# Substitutions in a Minibinder for an Rrf2 Family Regulator

The starting design was a 66-residue minibinder with three helices, the second of which lay across the target, an Rrf2 family transcriptional regulator from Rhizobiaceae. All structures, gains, losses and neutral effects described here were computational estimates, not measurements.

Target sequence: MHVFGLDYLTQTPMRLTKYTDYAMRLMIYLGSRPSGLSSIREISDTFSVSQNHMMKVVQDLANAEFLESVRGRNGGIRLARPTNEINLGALLRHTEGLTDLIDCHGCRIAPACALPSVLSEATAAFVAVFDKYTLADLVGKRSALGELLGFGGHSSR

Starting design: GKPKLTKKMFEDEYKELVKKTSTLDEAENDYRIWFIINTDDNDIDDADEQEELNEEYLSRLKEYYA

The two are predicted to dock like this:
Amino acid sequence: MHVFGLDYLTQTPMRLTKYTDYAMRLMIYLGSRPSGLSSIREISDTFSVSQNHMMKVVQDLANAEFLESVRGRNGGIRLARPTNEINLGALLRHTEGLTDLIDCHGCRIAPACALPSVLSEATAAFVAVFDKYTLADLVGKRSALGELLGFGGHSSR
Amino acid sequence: GKPKLTKKMFEDEYKELVKKTSTLDEAENDYRIWFIINTDDNDIDDADEQEELNEEYLSRLKEYYA
Repeated sequence: MHVFGLDYLTQTPMRLTKYTDYAMRLMIYLGSRPSGLSSIREISDTFSVSQNHMMKVVQDLANAEFLESVRGRNGGIRLARPTNEINLGALLRHTEGLTDLIDCHGCRIAPACALPSVLSEATAAFVAVFDKYTLADLVGKRSALGELLGFGGHSSR
Repeated sequence: GKPKLTKKMFEDEYKELVKKTSTLDEAENDYRIWFIINTDDNDIDDADEQEELNEEYLSRLKEYYA
């Protein structure tokens, strides 16, 4: 693995991690799917992400009981619960680990600094917005979302 | 966590899958799901012995169905 020490010019401030981005997109994809199971390849092709990377996201979310994995012919991945029971704040806390939203570790003055309590308050407010919403709020009101994801034309039985 | 998978476990699953499936897509999908179900999401530092085995056996599936 190779890491650049001067990579700050490519960072976008106030952006969720790539992991959280992919986890959210995966949850939206699965919540927009009419029914059935999605293969890792299907999901990976939809978002142009390697199957190995997507497997790690799926494994993590399944271990946290956001997703369910089913083996066998036509096996795959689906949501573990209805979209209206999947809280976005809970999902965000899982994928971002919001105890350290802004990295203050290694700061020389941290033991005497009041800034951490201010930052903790800001972090709590940020997550509190997400606590107001479920996955259903993202997918249930977006009828065009299914068509953009390739679910258009499914039978309405 | 889940117990660490041994190479024998990967081999045994490979042998079962090639008996049960008829296409690469079917086998690869089911093998990837098996891996997801039976392994923990490891820390980045603990990647890779199981991930290397997974890639080895996925390559063997591709060879078998080639």

On binder helix 2, Arg32, Phe35 and Ile36 gathered around Met55, on a target helix that also carried Asn52, Lys56 and Gln59. Binder Asn29, Asp30, Ile33, Trp34 and Ile37 faced a target strand and loop running from Ser69 to Gly76. At the margins, binder Glu13, Asp25 and Glu51 formed salt bridges with target Arg71, Arg41 and Lys56, respectively.

Each round altered the best design so far, called the parent sequence, and was judged against it.

## The target strand and its neighboring loop

In round 1, the prediction was that if Ile37Gln was made, the binder would bind better. The helix 2 isoleucine had rested against target Ser69 and Arg71. Glutamine kept the Arg71 contact and hydrogen-bonded to the backbone and side chain of Ser69, suggesting that an amide suited this polar strand better than a hydrocarbon did. The substitution was carried forward.

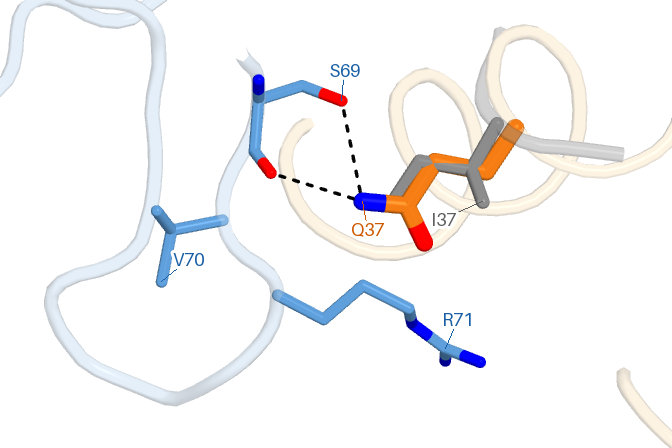
Ile37Gln beside target Ser69, Val70 and Arg71, with the old side chain gray, the new one orange and target residues blue. The close-ups each come from a single predicted structure, whose polar contacts are dashed; the text goes by what most predictions agree on, which may be fewer bonds.

With Asp30Tyr in round 2, predicted binding suffered. The helix 2 aspartate had formed a salt bridge with target Arg71 and a hydrogen bond to the Gly72 backbone, whereas tyrosine merely lay against Gly72. New contacts elsewhere apparently could not replace a compact carboxylate serving both a charged group and a backbone. Asp30 was retained.

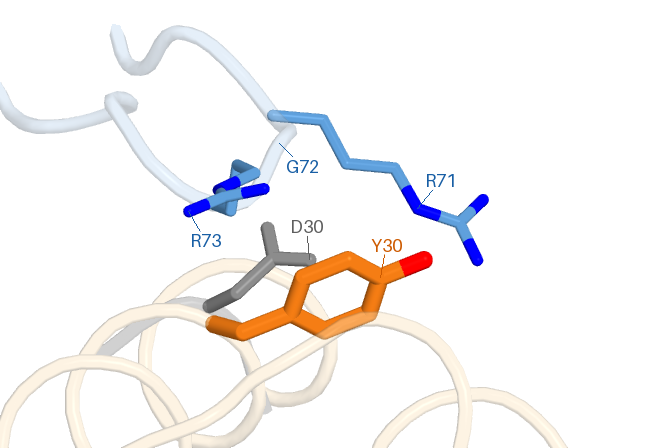
Asp30Tyr beside target Arg71, Gly72 and Arg73.

## The binder's connecting loop and first helix

The Asp41Pro variant of round 3 was predicted to bind more avidly than the parent sequence. In the loop after helix 2, aspartate had touched target Gln59 while sitting near the similarly charged Asp60. Proline preserved the contact and removed the charge. Reduced repulsion or a stiffer loop may have helped in this sequence context, and Pro41 was adopted.

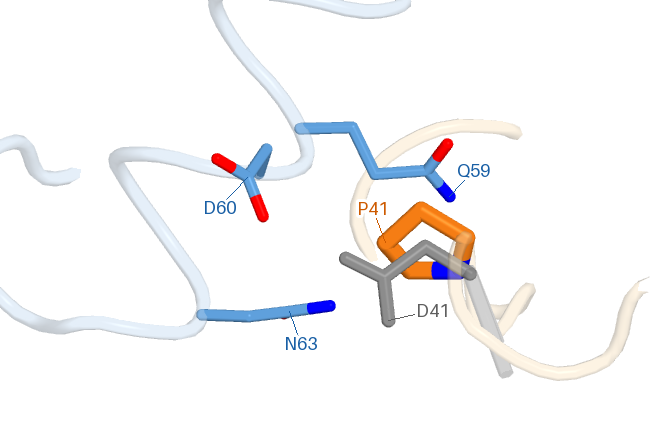
Asp41Pro near target Gln59, Asp60 and Asn63.

If Lys20Glu + Glu49Asp was introduced, as in round 4, the binder was expected to bind about equally well. Neither position, in helices 1 and 3 respectively, held a steady target contact before or after. That probably explained the tolerance of both a charge reversal and a shorter side chain. Neither substitution was kept.

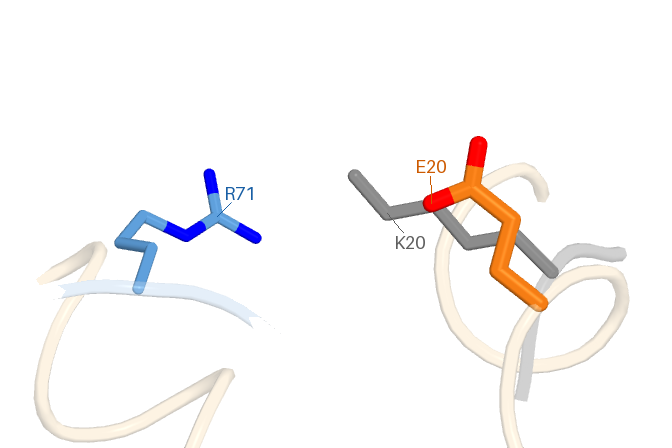
Lys20Glu shown with target Arg71.

For Glu13Trp in round 5, computed binding declined. Glutamate had reached from helix 1 to form a salt bridge with target Arg71, which tryptophan only grazed. Contacts around binder Asn29 and Ile33 also shifted. An indole can stack against arginine, but here it seemed a poor replacement for charge pairing, so Glu13 stayed.

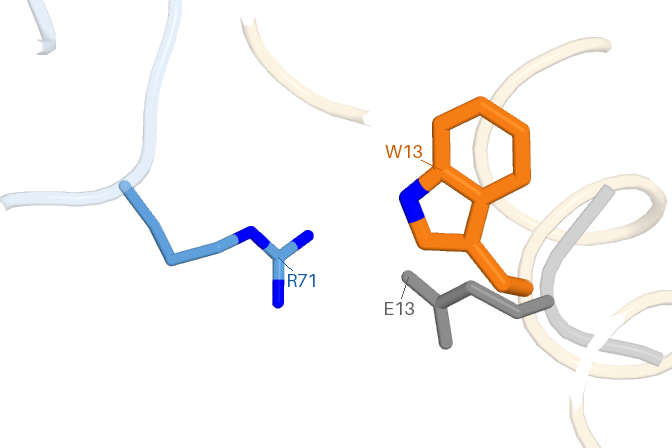
Glu13Trp shown with target Arg71.

In round 6, the variant carrying Lys20Glu alone was predicted to bind about as well as the parent sequence. Again, neither lysine nor glutamate engaged the target steadily. This suggested that the substitutions of round 4 had not concealed opposing effects. The parent sequence was unchanged.

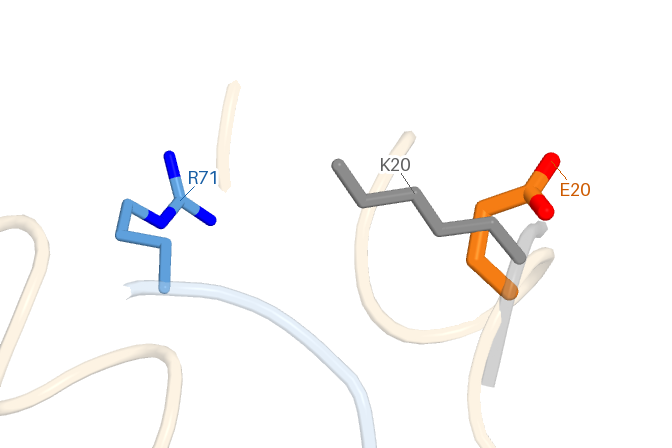
The single substitution Lys20Glu, shown with target Arg71.

## Helix 2 beside target Arg71

Round 7 predicted that if Asp30Tyr was made with Pro41 now present, the binder would bind worse. Tyrosine lay against target Gly72 and Arg73, but the Arg71 salt bridge and Gly72 hydrogen bond again disappeared. The agreement with round 2 strengthened the inference that this loop favored polar pairing over aromatic bulk. Aspartate remained.

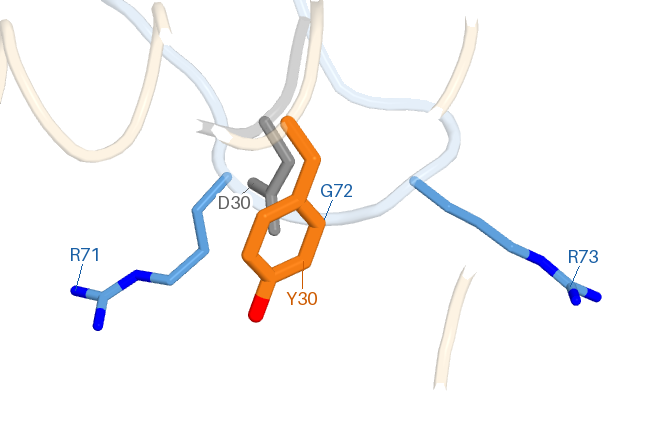
Asp30Tyr alongside the target loop residues Arg71, Gly72 and Arg73.

With Gln37His in round 8, modelled binding suffered greatly. Histidine still hydrogen-bonded to the side chain of target Ser69, but lost glutamine's bond to its backbone and the contact with Arg71. Binder Asp30 and Ile36 also lost contacts. The rigid ring probably could not reproduce the reach and geometry of the flexible amide, so Gln37 was kept.

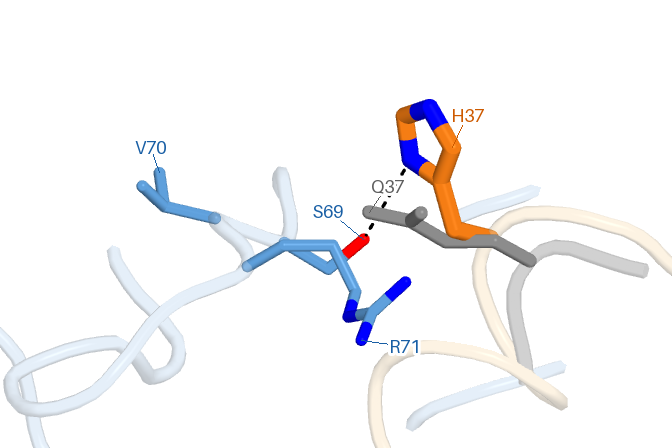
Gln37His beside target Ser69, Val70 and Arg71.

## The flanks and the start of helix 2

The Glu51Tyr variant of round 9 was expected to bind about as well as the parent sequence. On helix 3, a salt bridge to target Lys56 gave way to packing against that lysine and a hydrogen bond to Gln59. Meanwhile, binder Asn29 and Arg32 lost hydrogen bonds to target Ile40 and Asn52, respectively. Gains and losses may have balanced, and Glu51 stayed.

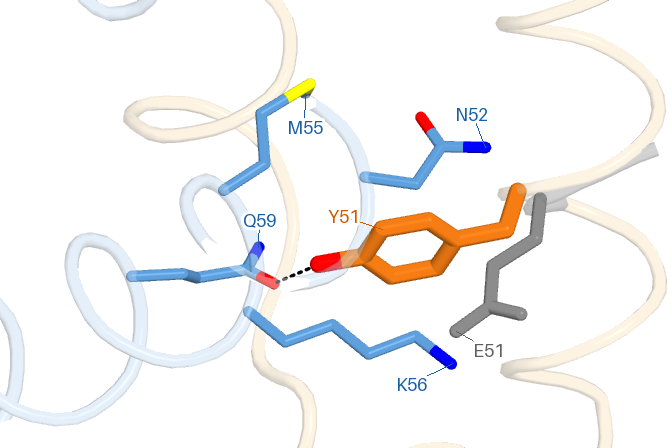
Glu51Tyr near target Asn52, Met55, Lys56 and Gln59.

If Asn29Leu was made, as in round 10, the binder was predicted to bind far worse. The helix 2 asparagine had touched target Ser39 and hydrogen-bonded to the backbones of Ile40 and Gly75. The variant could not be placed reliably on the target, leaving its contacts unknown. Because leucine is similar in size but lacks the amide, those bonds plausibly anchored the helix. Asn29 was retained.

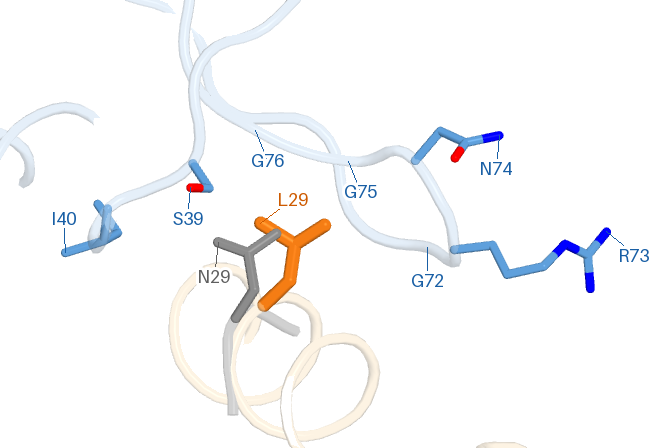
Asn29Leu, with the variant superimposed on the earlier design's pose, near target Ser39, Ile40 and Gly72 through Gly76.

With Thr21Phe + Asn54Phe in round 11, predicted binding improved. Thr21, in the loop after helix 1, had lacked a steady partner, whereas Phe21 lay against target Gly72 and Arg73. On helix 3, Phe54 packed against target Met55, which asparagine had only brushed. Target Arg73 also gained a hydrogen bond from the binder's Lys20 backbone and lost its packing with binder Glu26. Broader surface burial may have helped, although neither substitution could be credited separately. Both were carried forward.

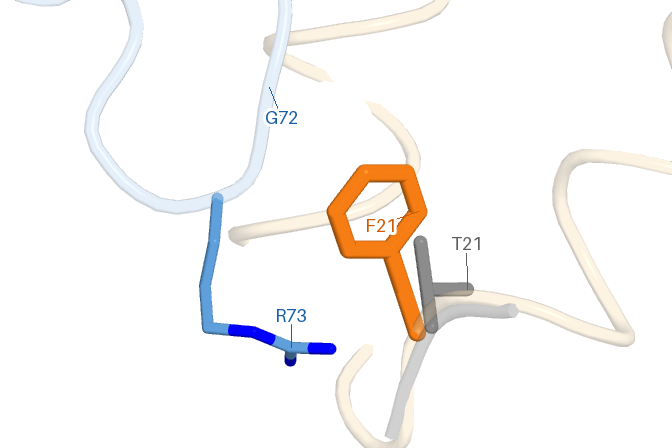
Thr21Phe beside target Gly72 and Arg73.

## Along the target helix

The Ile36Met variant of round 12 was predicted to bind about as avidly as the parent sequence. Methionine preserved this helix 2 position's packing against target Met55, Val58 and Gln59, along with its backbone hydrogen bond to Gln59, and also reached Ile40. Isoleucine apparently filled the hydrophobic patch adequately already, and it was retained.

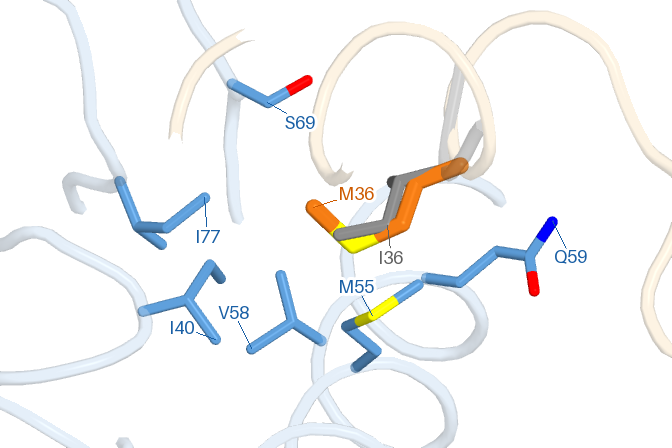
Ile36Met among target Ile40, Met55, Val58 and Gln59.

Round 13 predicted that if Lys20Asp + Pro41Asp was made, the binder would bind about equally well. Position 20 still bonded to target Arg73 through its backbone, which required no particular side chain. Asp41 again approached target Asp60, but now also hydrogen-bonded to Asn63. That bond may have offset the repulsion proposed in round 3, though the paired substitution left this uncertain. The parent sequence stood.

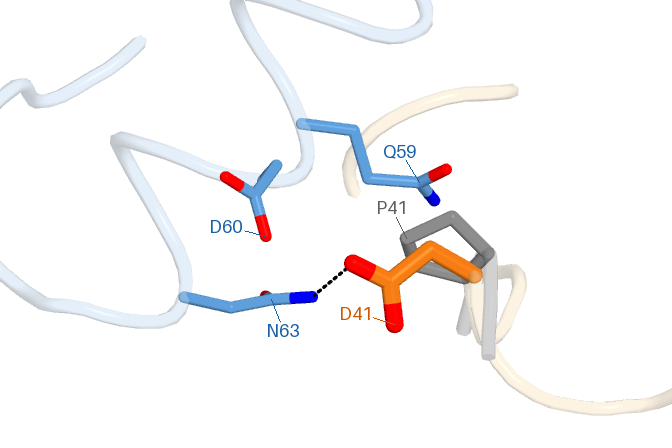
Pro41Asp near target Gln59, Asp60 and Asn63.

For Phe35Tyr + Ile36Met in round 14, computed binding was essentially unaffected. Tyrosine rested on target Met55 as phenylalanine had, and methionine again added a contact with target Ile40. Since Ile36Met alone had been neutral, the extra hydroxyl at position 35 appeared to matter little. Neither substitution was adopted.

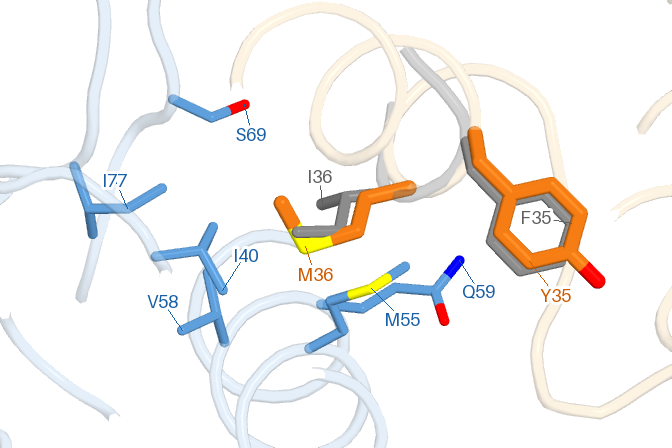
Phe35Tyr + Ile36Met among target Ile40, Met55, Val58 and Gln59.

The Glu55Lys variant of round 15 was expected to bind about as well as the parent sequence. The helix 3 glutamate had hydrogen-bonded to target Asn52, whereas lysine found no lasting partner. The bond probably contributed little, as is common where water competes for polar groups. Glu55 remained.

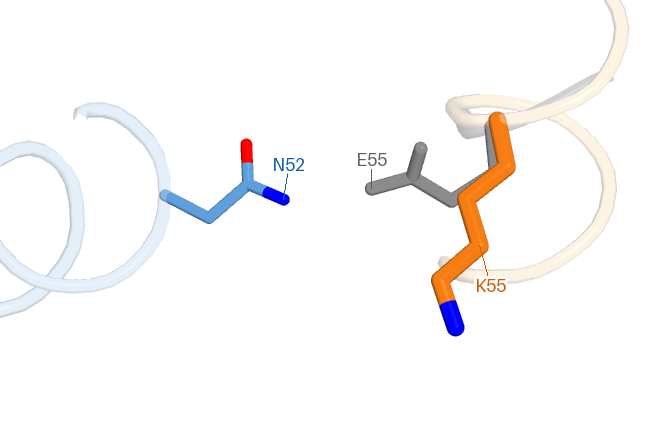
Glu55Lys shown with target Asn52.

## The surfaces around target Arg73 and Met55

If Phe21Asp was introduced, as in round 16, the binder was predicted to bind about equally well. The ring's packing against target Gly72 and Arg73 vanished, but the Asp21 backbone took over the hydrogen bond to Arg73 from binder Lys20. Binder Glu26 and Asp30 also rearranged their contacts with this loop. The ring thus seemed dispensable, perhaps through compensation, although Phe21 stayed in the parent sequence.

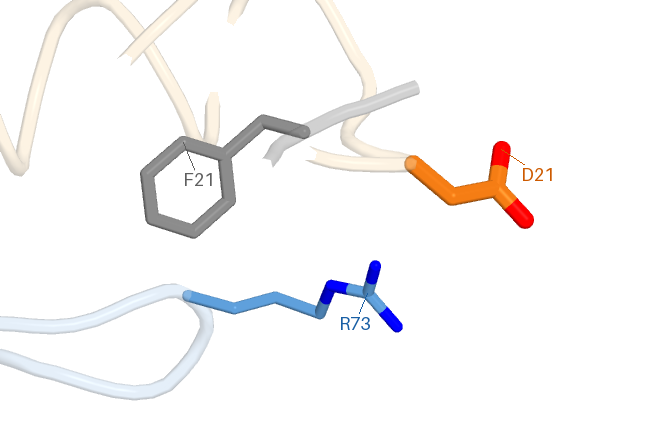
Phe21Asp near target Arg73, with the old binder superimposed on the new pose.

With Ile36Tyr + Thr39Leu in round 17, modelled binding suffered. Tyrosine exchanged contact with target Val58 for Lys56, and binder Phe35 lost its contact with target Met55. In the loop, leucine kept the backbone hydrogen bond to target Gln59 but lost the one from threonine's hydroxyl. Crowding by the ring, the missing hydroxyl or both could have been responsible. The pair was discarded.

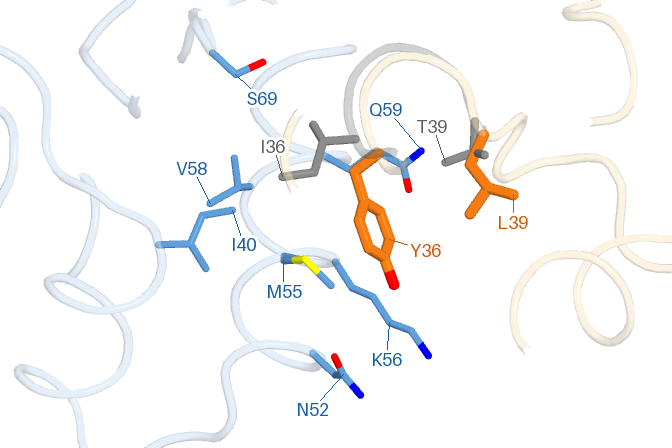
Ile36Tyr + Thr39Leu near target Met55, Lys56, Val58 and Gln59.

The Phe54Leu variant of round 18 was predicted to bind about as avidly as the parent sequence. Leucine met target Met55 from helix 3 just as phenylalanine had, suggesting that an aliphatic side chain could serve as well as an aromatic one. Phe54 was retained.

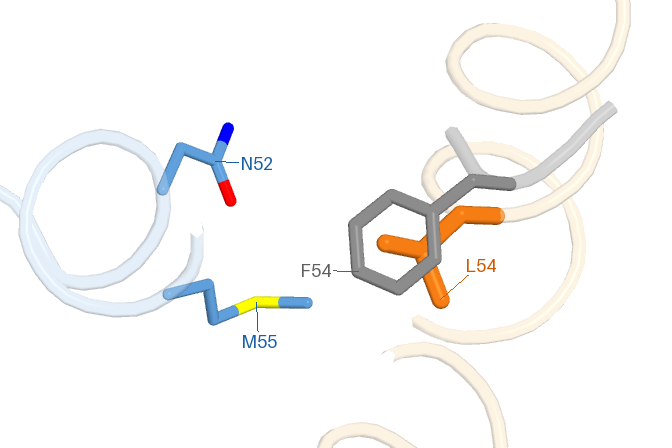
Phe54Leu beside target Asn52 and Met55.

## The whole interface

The best design overall emerged from round 11 and carried Thr21Phe + Ile37Gln + Asp41Pro + Asn54Phe. Its interface was modelled with confidence, and its predicted binding was far better than that of the starting design.

Final design: GKPKLTKKMFEDEYKELVKKFSTLDEAENDYRIWFIQNTDPNDIDDADEQEELFEEYLSRLKEYYA

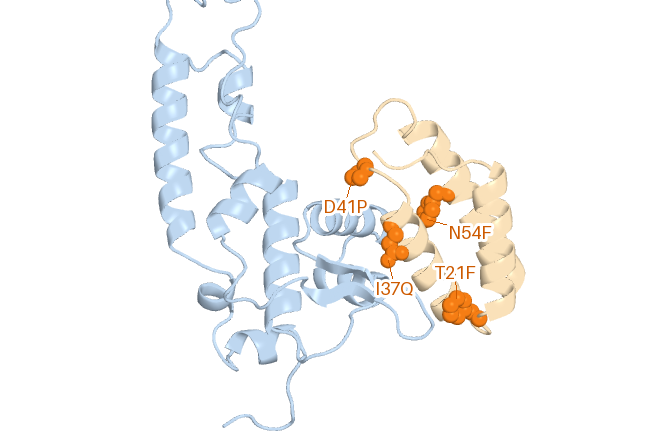
The final complex, with the target pale blue, the binder pale orange and side chains that differ from the start as orange spheres.

The predictions favored a central helix with polar side chains closely matched to the target's backbone. Binder position 29 called for asparagine facing target Ile40 and Gly75, position 30 for aspartate facing Gly72 and Arg71, and position 37 for glutamine facing Ser69. Glutamate at binder position 13 supplied further negative charge beside Arg71.

Around target Met55, the models accepted several hydrophobic side chains: phenylalanine or tyrosine at binder position 35, isoleucine or methionine at 36, and phenylalanine or leucine at 54. Phenylalanines at 21 and 54 helped when introduced together, though each could be replaced singly. Proline was favored at 41, with an advantage that may have depended on context, while positions 20, 49, 51 and 55 tolerated the substitutions tried.

The predictions argued against replacing the acids at binder positions 13 and 30 with large aromatics, and against combining tyrosine at 36 with leucine at 39. Above all, they favored keeping the amides at 29 and 37, where even replacements of similar size brought large losses in predicted binding.